# Fitting a minibinder to a bacterial ParE-like toxin

The target was a bacterial ParE-like toxin domain-containing protein, possibly just one domain of it: MKHFTSPEFWKLYRTLPHSVKDLADKNFSLLKNNPRHPSLHMKKAGRYWSVRVGLHYRAVAVEVLSGLLWFWIGSHEDYNKLMG

The starting design was a 94-residue minibinder: MEEEELYDAEVYDENGNEVGLVFADEDGVEMHRLGEDGEWEMLKKVEVSSPEERNRVFRRLLKELIARLKKFSNVSYVILTYADGTTRRFEIEQ

Structure prediction before any mutation:
Amino acid sequence: MKHFTSPEFWKLYRTLPHSVKDLADKNFSLLKNNPRHPSLHMKKAGRYWSVRVGLHYRAVAVEVLSGLLWFWIGSHEDYNKLMG
Amino acid sequence: MEEEELYDAEVYDENGNEVGLVFADEDGVEMHRLGEDGEWEMLKKVEVSSPEERNRVFRRLLKELIARLKKFSNVSYVILTYADGTTRRFEIEQ
């Protein structure tokens, strides 16, 4: 499984607290090395996937031909608005 | 304030293999073990309504998980990750 990130993902990433950036980096590494690890708390909704980032954040990807394109990261509250 | 919140506890055996996990998110705390087939199995999930309850439940489930794992594995240490991204290692008494 290949993972891609969009420019919009990085724009959102840069707005995060430093501690949340650190947890996002850890989880991206975990996605590459052990994508079934339960701490990712990976969820699917249609063609979208999300993973847990810290206690209060999530990242979202869309399925593409060769893998997952991560295009969004933000607070759990904003995630609920996006997906809800 | 975010330094006190528990995020993950990874339980390792004497060979450095992760065999158990407790993690927290906004809605609750989950306890998992690595099964003999190499797949993770959720053993318990507890919903919580406050940060204090979440930490209390986290510590309770970690203690329970370690006790259960000791029956079948030579568990050796835990890596705790806090919400601020810091980690601490704890040795498990045999």
């Amino acid at each position: 499984m290949k993972h891609f990130t969009s420019p919009e993902f990085w724009k959102l990433y840069r707005t995060l607290p430093h501690s949340v950036k650190d947890l996002a980096d850890k989880n991206f590494s975990l996605l590459k090395n052990n994508p079934r690890h339960p701490s990712l708390h990976m969820k699917k909704a249609g063609r979208y996937w999300s993973v847990r980032v810290g206690l209060h954040y999530r990242a979202v990807a869309v399925e593409v031909l060769s893998g997952l394109l991560w295009f969004w990261i933000g607070s759990h509250e904003d995630y609920n608005k996006l997906m809800g | 304030m975010e330094e006190e919140e528990l995020y993950d506890a990874e339980v390792y055996d004497e060979n450095g293999n992760e065999v158990g996990l407790v993690f927290a998110d906004e809605d609750g705390v989950e306890m998992h073990r690595l099964g003999e087939d190499g797949e993770w199995e959720m053993l318990k999930k507890v919903e919580v309504s406050s940060p204090e309850e979440r930490n209390r439940v986290f510590r309770r489930l970690l203690k329970e998980l370690i006790a259960r794992l000791k029956k079948f594995s030579n568990v050796s240490y835990v890596i705790l990750t806090y919400a601020d991204g810091t980690t601490r290692r704890f040795e498990i008494e045999q």

The site combined helical residues of the target (including Ser19, Asp22, Leu23, Lys26, Pro38, Ser39 and His76), strand residues (Lys43, Arg52 and Arg58) and loops bearing Arg36, His37, His41, Gly54, Leu55 and His56. It was rich in basic side chains and histidines, and the binder faced it mainly with strands and loops.

All structures and effects of mutations described here were computed, and none was measured. Each mutant was built on the running best, the top design at that point, and compared with it.

## Around the target's His37

Where L21F was made, the binder's predicted affinity slipped. Leu21, on the binder's second strand, lay against the target's His37, Pro38 and Ser39, and phenylalanine reached the same residues. Elsewhere, the binder's Tyr7 lost hydrogen bonds to the target's Asn27 and Arg52, and its Asp8 lost a salt bridge to the target's Lys26. The larger ring may have nudged the first strand out of position.

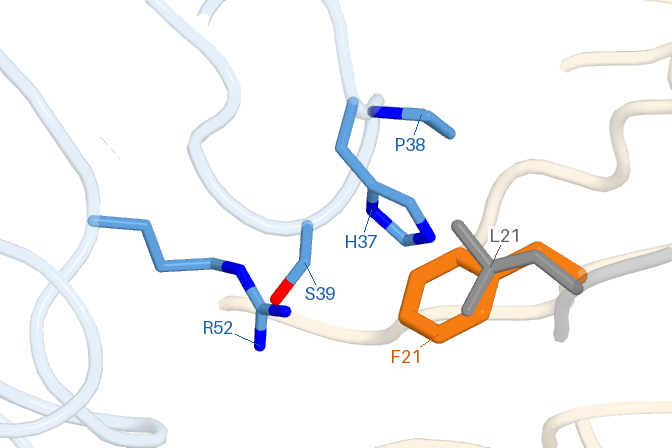
L21F beside the target's His37, Pro38, Ser39 and Arg52, with the old side chain in gray, the new one in orange and target residues in blue. In every panel, a dashed line is a polar contact in that particular model; the text counts only contacts that most of the models share.

The E18R variant was expected to bind far more weakly than the running best. Glu18, in a binder loop, had rested against the target's His37 and hydrogen-bonded to it. With arginine, the complex could not be modelled with confidence, so its contacts were unknown. Replacing an acid with a long positive side chain plausibly suited this basic surface poorly.

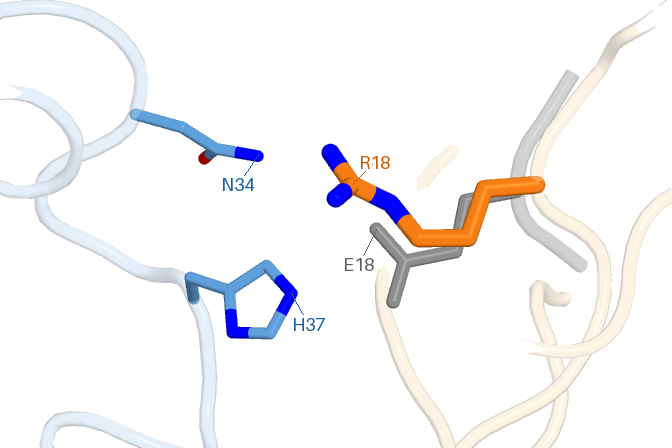
E18R with the target's Asn34 and His37.

## Loops and edges of the interface

With E26L, the binder outperformed the running best in predicted binding. Its loop residue Glu26 had hydrogen-bonded to the target's His56 and touched His76. Leucine kept the His76 contact and added the target's Leu55, while the binder's Glu5 took over bonding to His56. The binder's Asp8 also gained a hydrogen bond, though its Tyr7 lost some. Covering a hydrophobic target residue with another probably helped, and E26L was carried forward.

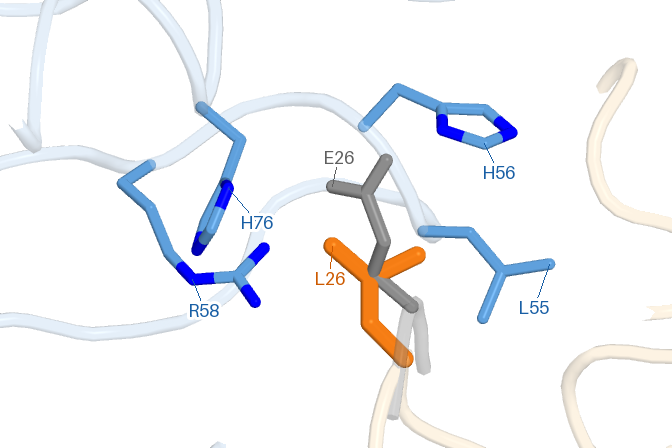
E26L among the target's Leu55, His56, Arg58 and His76.

Next to the running best, the E36S variant was predicted to bind about equally well. Neither glutamate nor serine at this binder loop position made a lasting contact with the target, so there was little to gain or lose. Glu36 stayed.

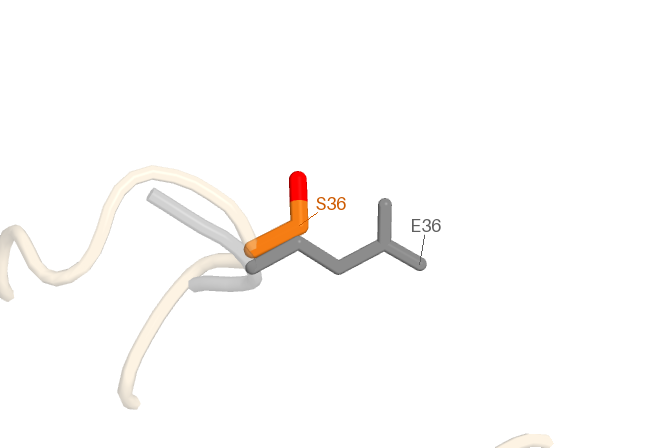
E36S, with no target residue near enough to draw.

With G85S in place, computed affinity climbed. Gly85, on the binder's sixth strand, had only grazed the target's Leu23. Serine settled against the target's Ser19 and Leu23 and hydrogen-bonded to Asp22. A small hydroxyl-bearing side chain apparently filled space that glycine left empty while giving the acid a partner. G85S joined E26L in the running best.

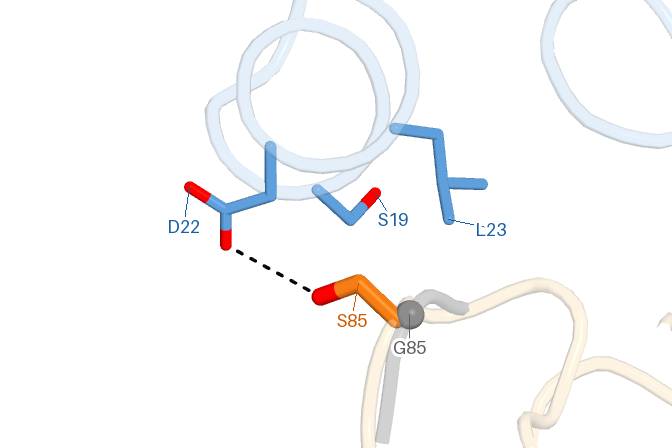
G85S facing the target's Ser19, Asp22 and Leu23.

## Near the target's Pro38 and Leu55

The H32I variant was predicted to show much weaker binding than the running best. Histidine and isoleucine, on the binder's third strand, both touched the target's Pro38. However, the binder's Glu30 lost a hydrogen bond to the target's His41, and its Ala83 came away from the target's Leu55. A flat ring may have fitted the proline better than a branched chain, but the local contacts did not explain so large a drop.

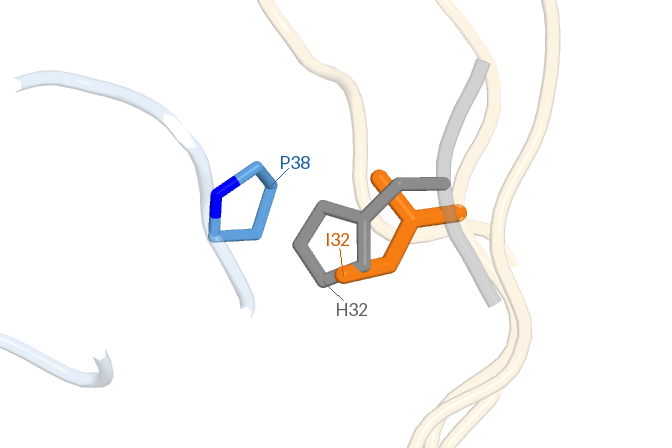
H32I next to the target's Pro38.

When L6W was assessed, the binder underperformed the running best in the predictions. Leu6, in a binder loop, had just brushed the target's Leu55. Tryptophan found no steady partner, and the contact between the binder's Ala83 and that leucine disappeared. The extra bulk seemed to disturb the neighbourhood without adding any interface.

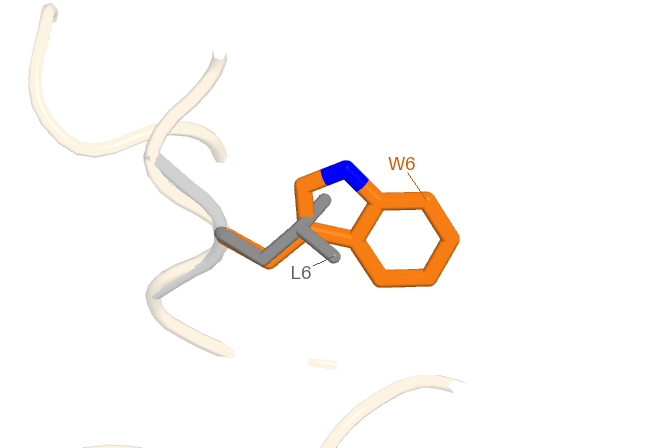
L6W, with no target residue within drawing range.

Compared with the running best, the L21Q/S85Q variant was predicted to bind far worse. The binder's Gln21 still touched the target's His37 and Pro38 but no longer Ser39. Its Gln85 kept the target's Leu23 but gave up Ser19 and the hydrogen bond to Asp22. The binder's Asp8 and Ala83 lost contacts too. Long polar side chains may have fitted poorly at either position, and the mutant could not separate their effects.

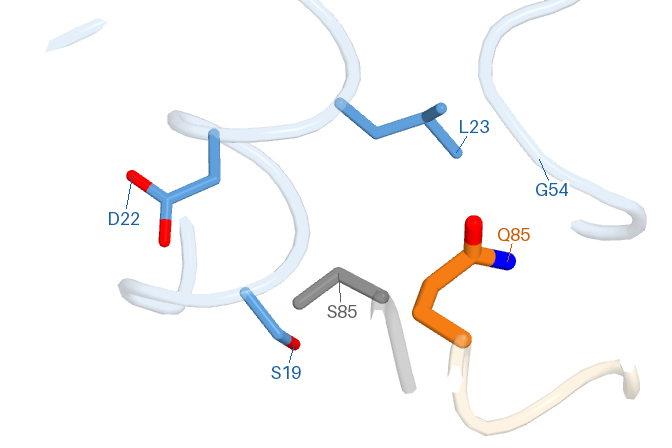
S85Q with the target's Ser19, Asp22, Leu23 and Gly54.

## The basic face: the target's Lys26, Arg36 and Arg52

Where Y7R/D84E was introduced, predicted affinity fell sharply. Tyr7, on the binder's first strand, had lain across the target's Leu23, Arg52, Gly54 and Leu55. Arginine retained only Gly54 and brought positive charge close to the target's Lys26 and Arg52, while the binder's Asp8 and Glu10 lost their salt bridges to that lysine. In a binder loop, Glu84 lost the faint contact Asp84 had made with the target's Ser19. Repulsion was a plausible cause, although the double mutant could not establish it.

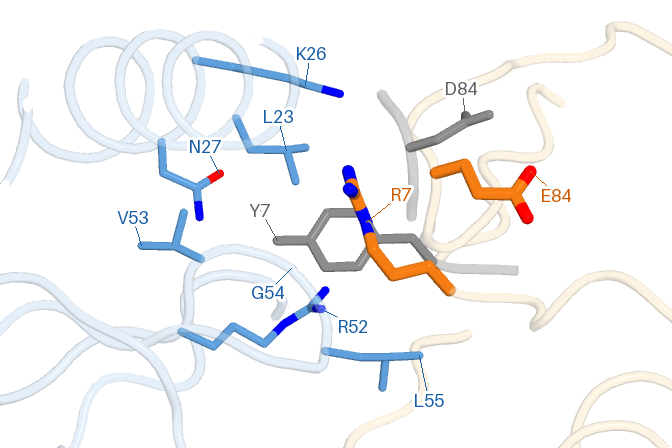
Y7R/D84E with the target's Leu23, Lys26, Asn27, Arg52, Val53, Gly54 and Leu55.

The E39D variant was expected to bind on par with the running best. On the binder's fourth strand, either acid formed a salt bridge with the target's Arg36, whose flexible side chain presumably absorbed the difference in reach. Glu39 was retained.

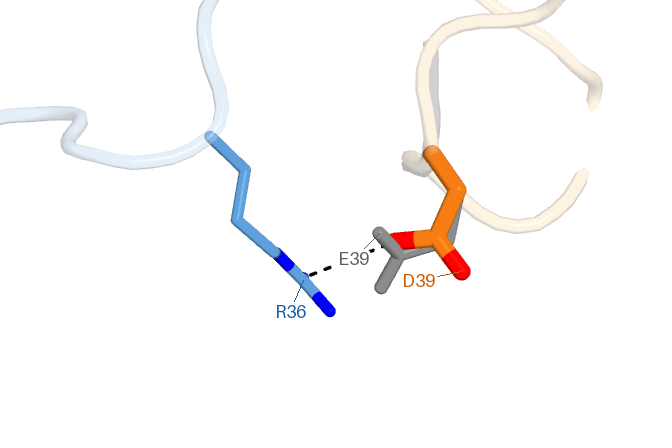
E39D opposite the target's Arg36.

Carrying Y7I/F23T, the binder was computed to outperform the running best. Its Ile7 gave up the tyrosine's side-chain hydrogen bonds but kept contact with the target's Leu23, Arg52 and Leu55, and its backbone bonded to Arg52. On the binder's second strand, Phe23 had covered the target's Pro38, Ser39, His41 and Arg52. Threonine stayed against Pro38 and His41 and added hydrogen bonds to His41 and Arg52.

The binder's Asp8 and Asp25 lost some polar contacts, but the smaller, branched residues may have let the strands sit more snugly. Neither mutation could be credited alone, and both were carried forward.

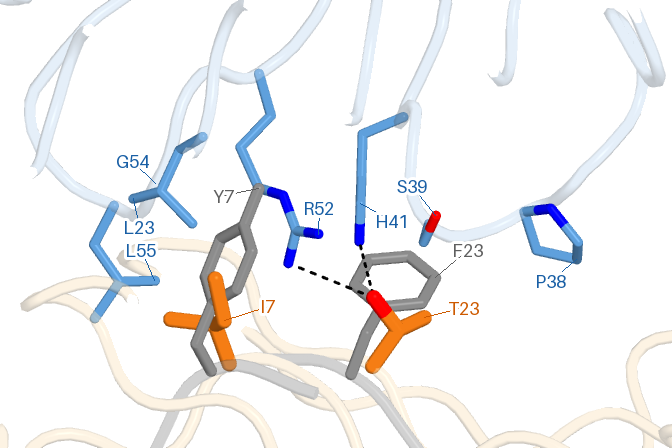
Y7I/F23T against the target's Leu23, Pro38, Ser39, His41, Arg52, Gly54 and Leu55.

Next to this new running best, the D8E variant bound worse in the predictions. Asp8, on the binder's first strand, had formed a salt bridge with the target's Arg52. The longer glutamate reached the target's Lys26 and Ser39 instead, and the binder's Ile7 and Thr23 each lost a contact with Arg52. The charge was unchanged, so the cost probably came from loosening the network around that arginine.

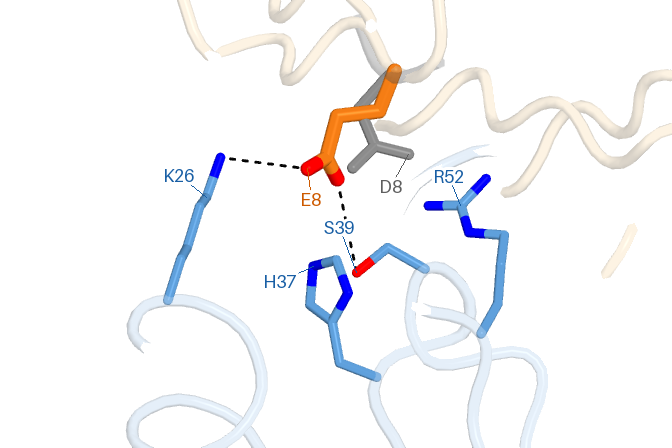
D8E among the target's Lys26, His37, Ser39 and Arg52.

With T81D, predicted affinity was essentially preserved. On the binder's fifth strand, a hydrogen bond to the target's Lys26 became a salt bridge, while the binder's Ile7 drew away from the target's Leu23 and Arg52. Any benefit from the charge pair may have been offset by looser packing. Thr81 stayed.

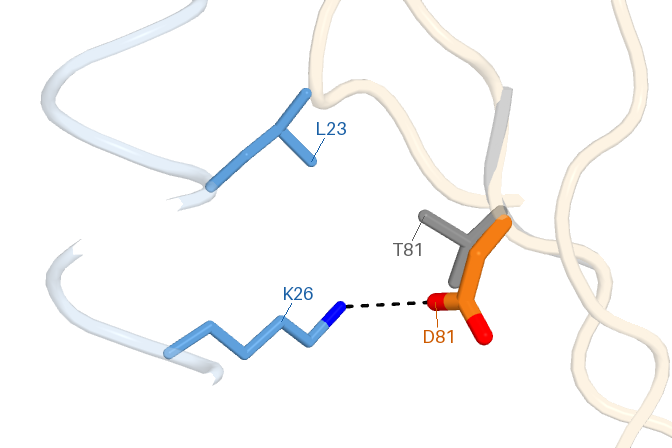
T81D near the target's Leu23 and Lys26.

## The binder's strands beside the target's His41 and Arg52

The E10W/T23W variant was expected to bind much more weakly than the running best. At position 10, on the binder's first strand, tryptophan traded a salt bridge with the target's Lys26 for contact with Leu30 and His37. The binder's Trp23 spread over the target's Pro38, Ser39, His41 and Arg52 without threonine's hydrogen bonds, and the backbone bond from the binder's Ala24 to Arg52 vanished. New contacts elsewhere did not compensate. Either ring, or both, may have displaced more useful polar interactions.

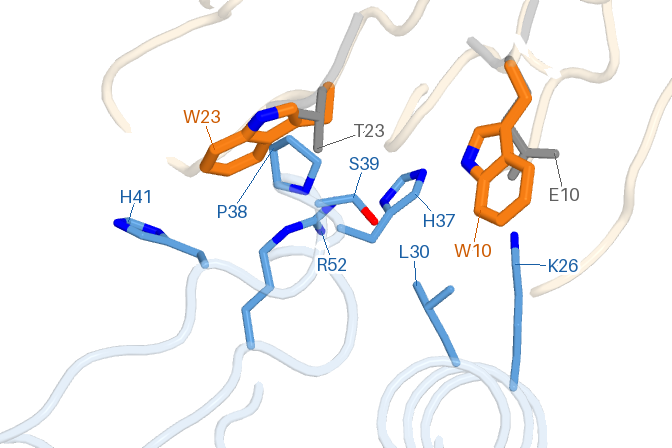
E10W/T23W with the target's Lys26, Leu30, His37, Pro38, Ser39, His41 and Arg52.

Assessed with T23N, the binder fell short of the running best in predicted binding. Asparagine kept the hydrogen bond to the target's His41 but lost both the bond to Arg52 and the contact with Pro38. The binder's Ile7 also slipped off Arg52. Polarity alone seemed insufficient: threonine offered a methyl group for packing as well as a hydroxyl for bonding.

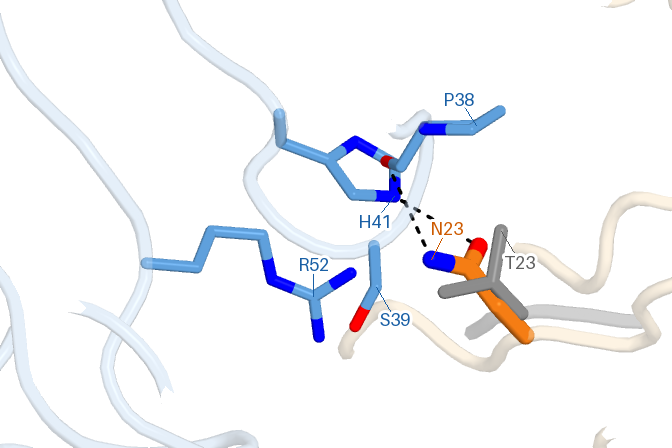
T23N beside the target's Pro38, Ser39, His41 and Arg52.

Against the running best, the I7R variant was predicted to bind far worse. Arginine abandoned the target's Leu23 and Leu55, lost the backbone bond to Arg52 and put like charge beside that residue. The binder's Glu10 and Thr81 let go of the target's Lys26, and its Ser85 lost the bond to the target's Asp22. Here arginine was tested alone, supporting the inference that this position needed hydrophobic contact and tolerated positive charge poorly.

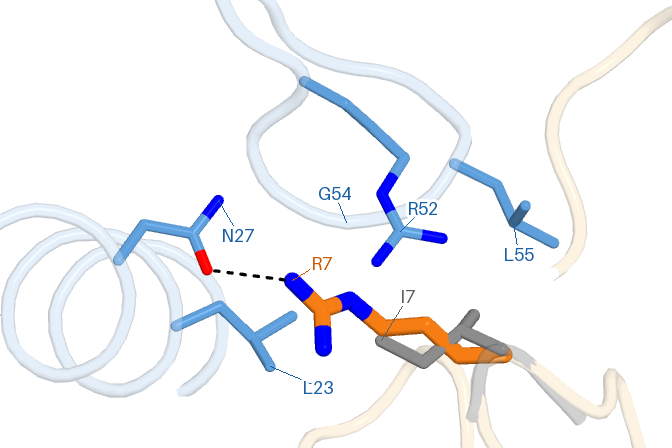
I7R with the target's Leu23, Asn27, Arg52, Gly54 and Leu55.

## The binder's third strand and helix

Where E30G was made, computed affinity held roughly steady. Glu30, on the binder's third strand, was by then only skimming the target's His41, and glycine made no consistent contact. The side chain apparently contributed little, and the running best was unchanged.

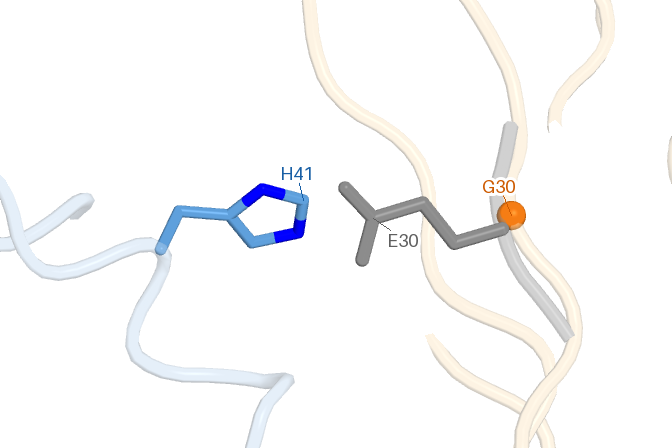
E30G near the target's His41.

The R54M variant was expected to bind about as well as the running best. From the binder's helix, arginine and methionine both leaned on the target's Leu55, and the mutant added a contact between the binder's Asp25 and the target's His41. A long aliphatic stretch probably mattered more here than the charge at its tip. Arg54 was kept.

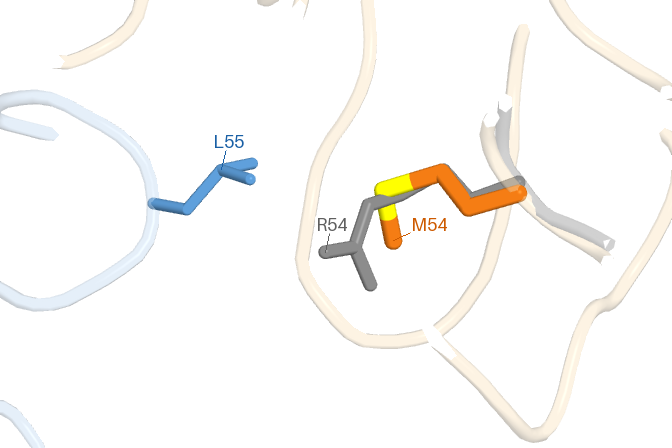
R54M against the target's Leu55.

## What this target wants from a binder

The best design overall carried Y7I/F23T/E26L/G85S. It had a confidently modelled interface and was predicted to bind far better than the starting design.

Its sequence was: MEEEELIDAEVYDENGNEVGLVTADLDGVEMHRLGEDGEWEMLKKVEVSSPEERNRVFRRLLKELIARLKKFSNVSYVILTYADSTTRRFEIEQ

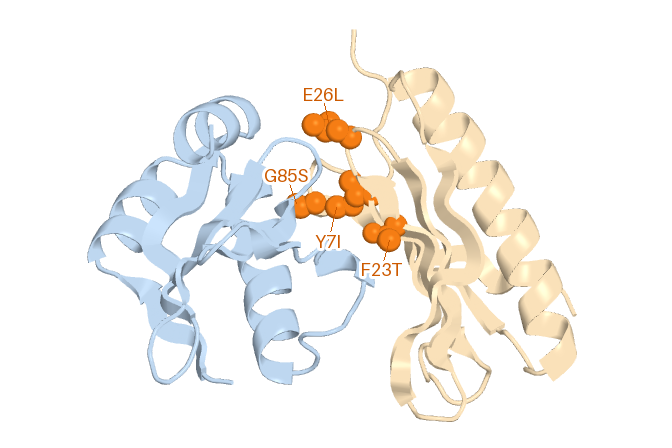
The final complex, with the target in pale blue, the binder in pale orange and the side chains that differ from the start as orange spheres.

The predictions favored moderately sized hydrophobic side chains at binder positions 7, 21 and 26: isoleucine spanning the target's Leu23 and Leu55, leucine against its His37, Pro38 and Ser39, and leucine between its Leu55 and His76. They also favored small hydroxyl residues that could both pack and bond, with the binder's Thr23 meeting the target's His41 and Arg52 and its Ser85 meeting the target's Asp22. Beside the target's Pro38, the binder's His32 was strongly preferred to isoleucine.

Acids complemented the basic surface. In the final model, the binder's Asp8 paired with the target's Arg52, Glu10 with Lys26, Asp25 with Lys43 and Arg58, and Glu39 with Arg36, while the binder's Glu18 hydrogen-bonded to the target's His37. Length mattered at binder position 8 but hardly at 39, and positions 30, 36, 54 and 81 tolerated the substitutions tried.

The predictions argued against arginine at binder positions 7 and 18, against larger rings at 6 and 21, and against the paired tryptophans at 10 and 23 or glutamines at 21 and 85. Above all, they favored keeping the contacts around the target's Arg52 intact, with compact side chains and well-placed negative charge.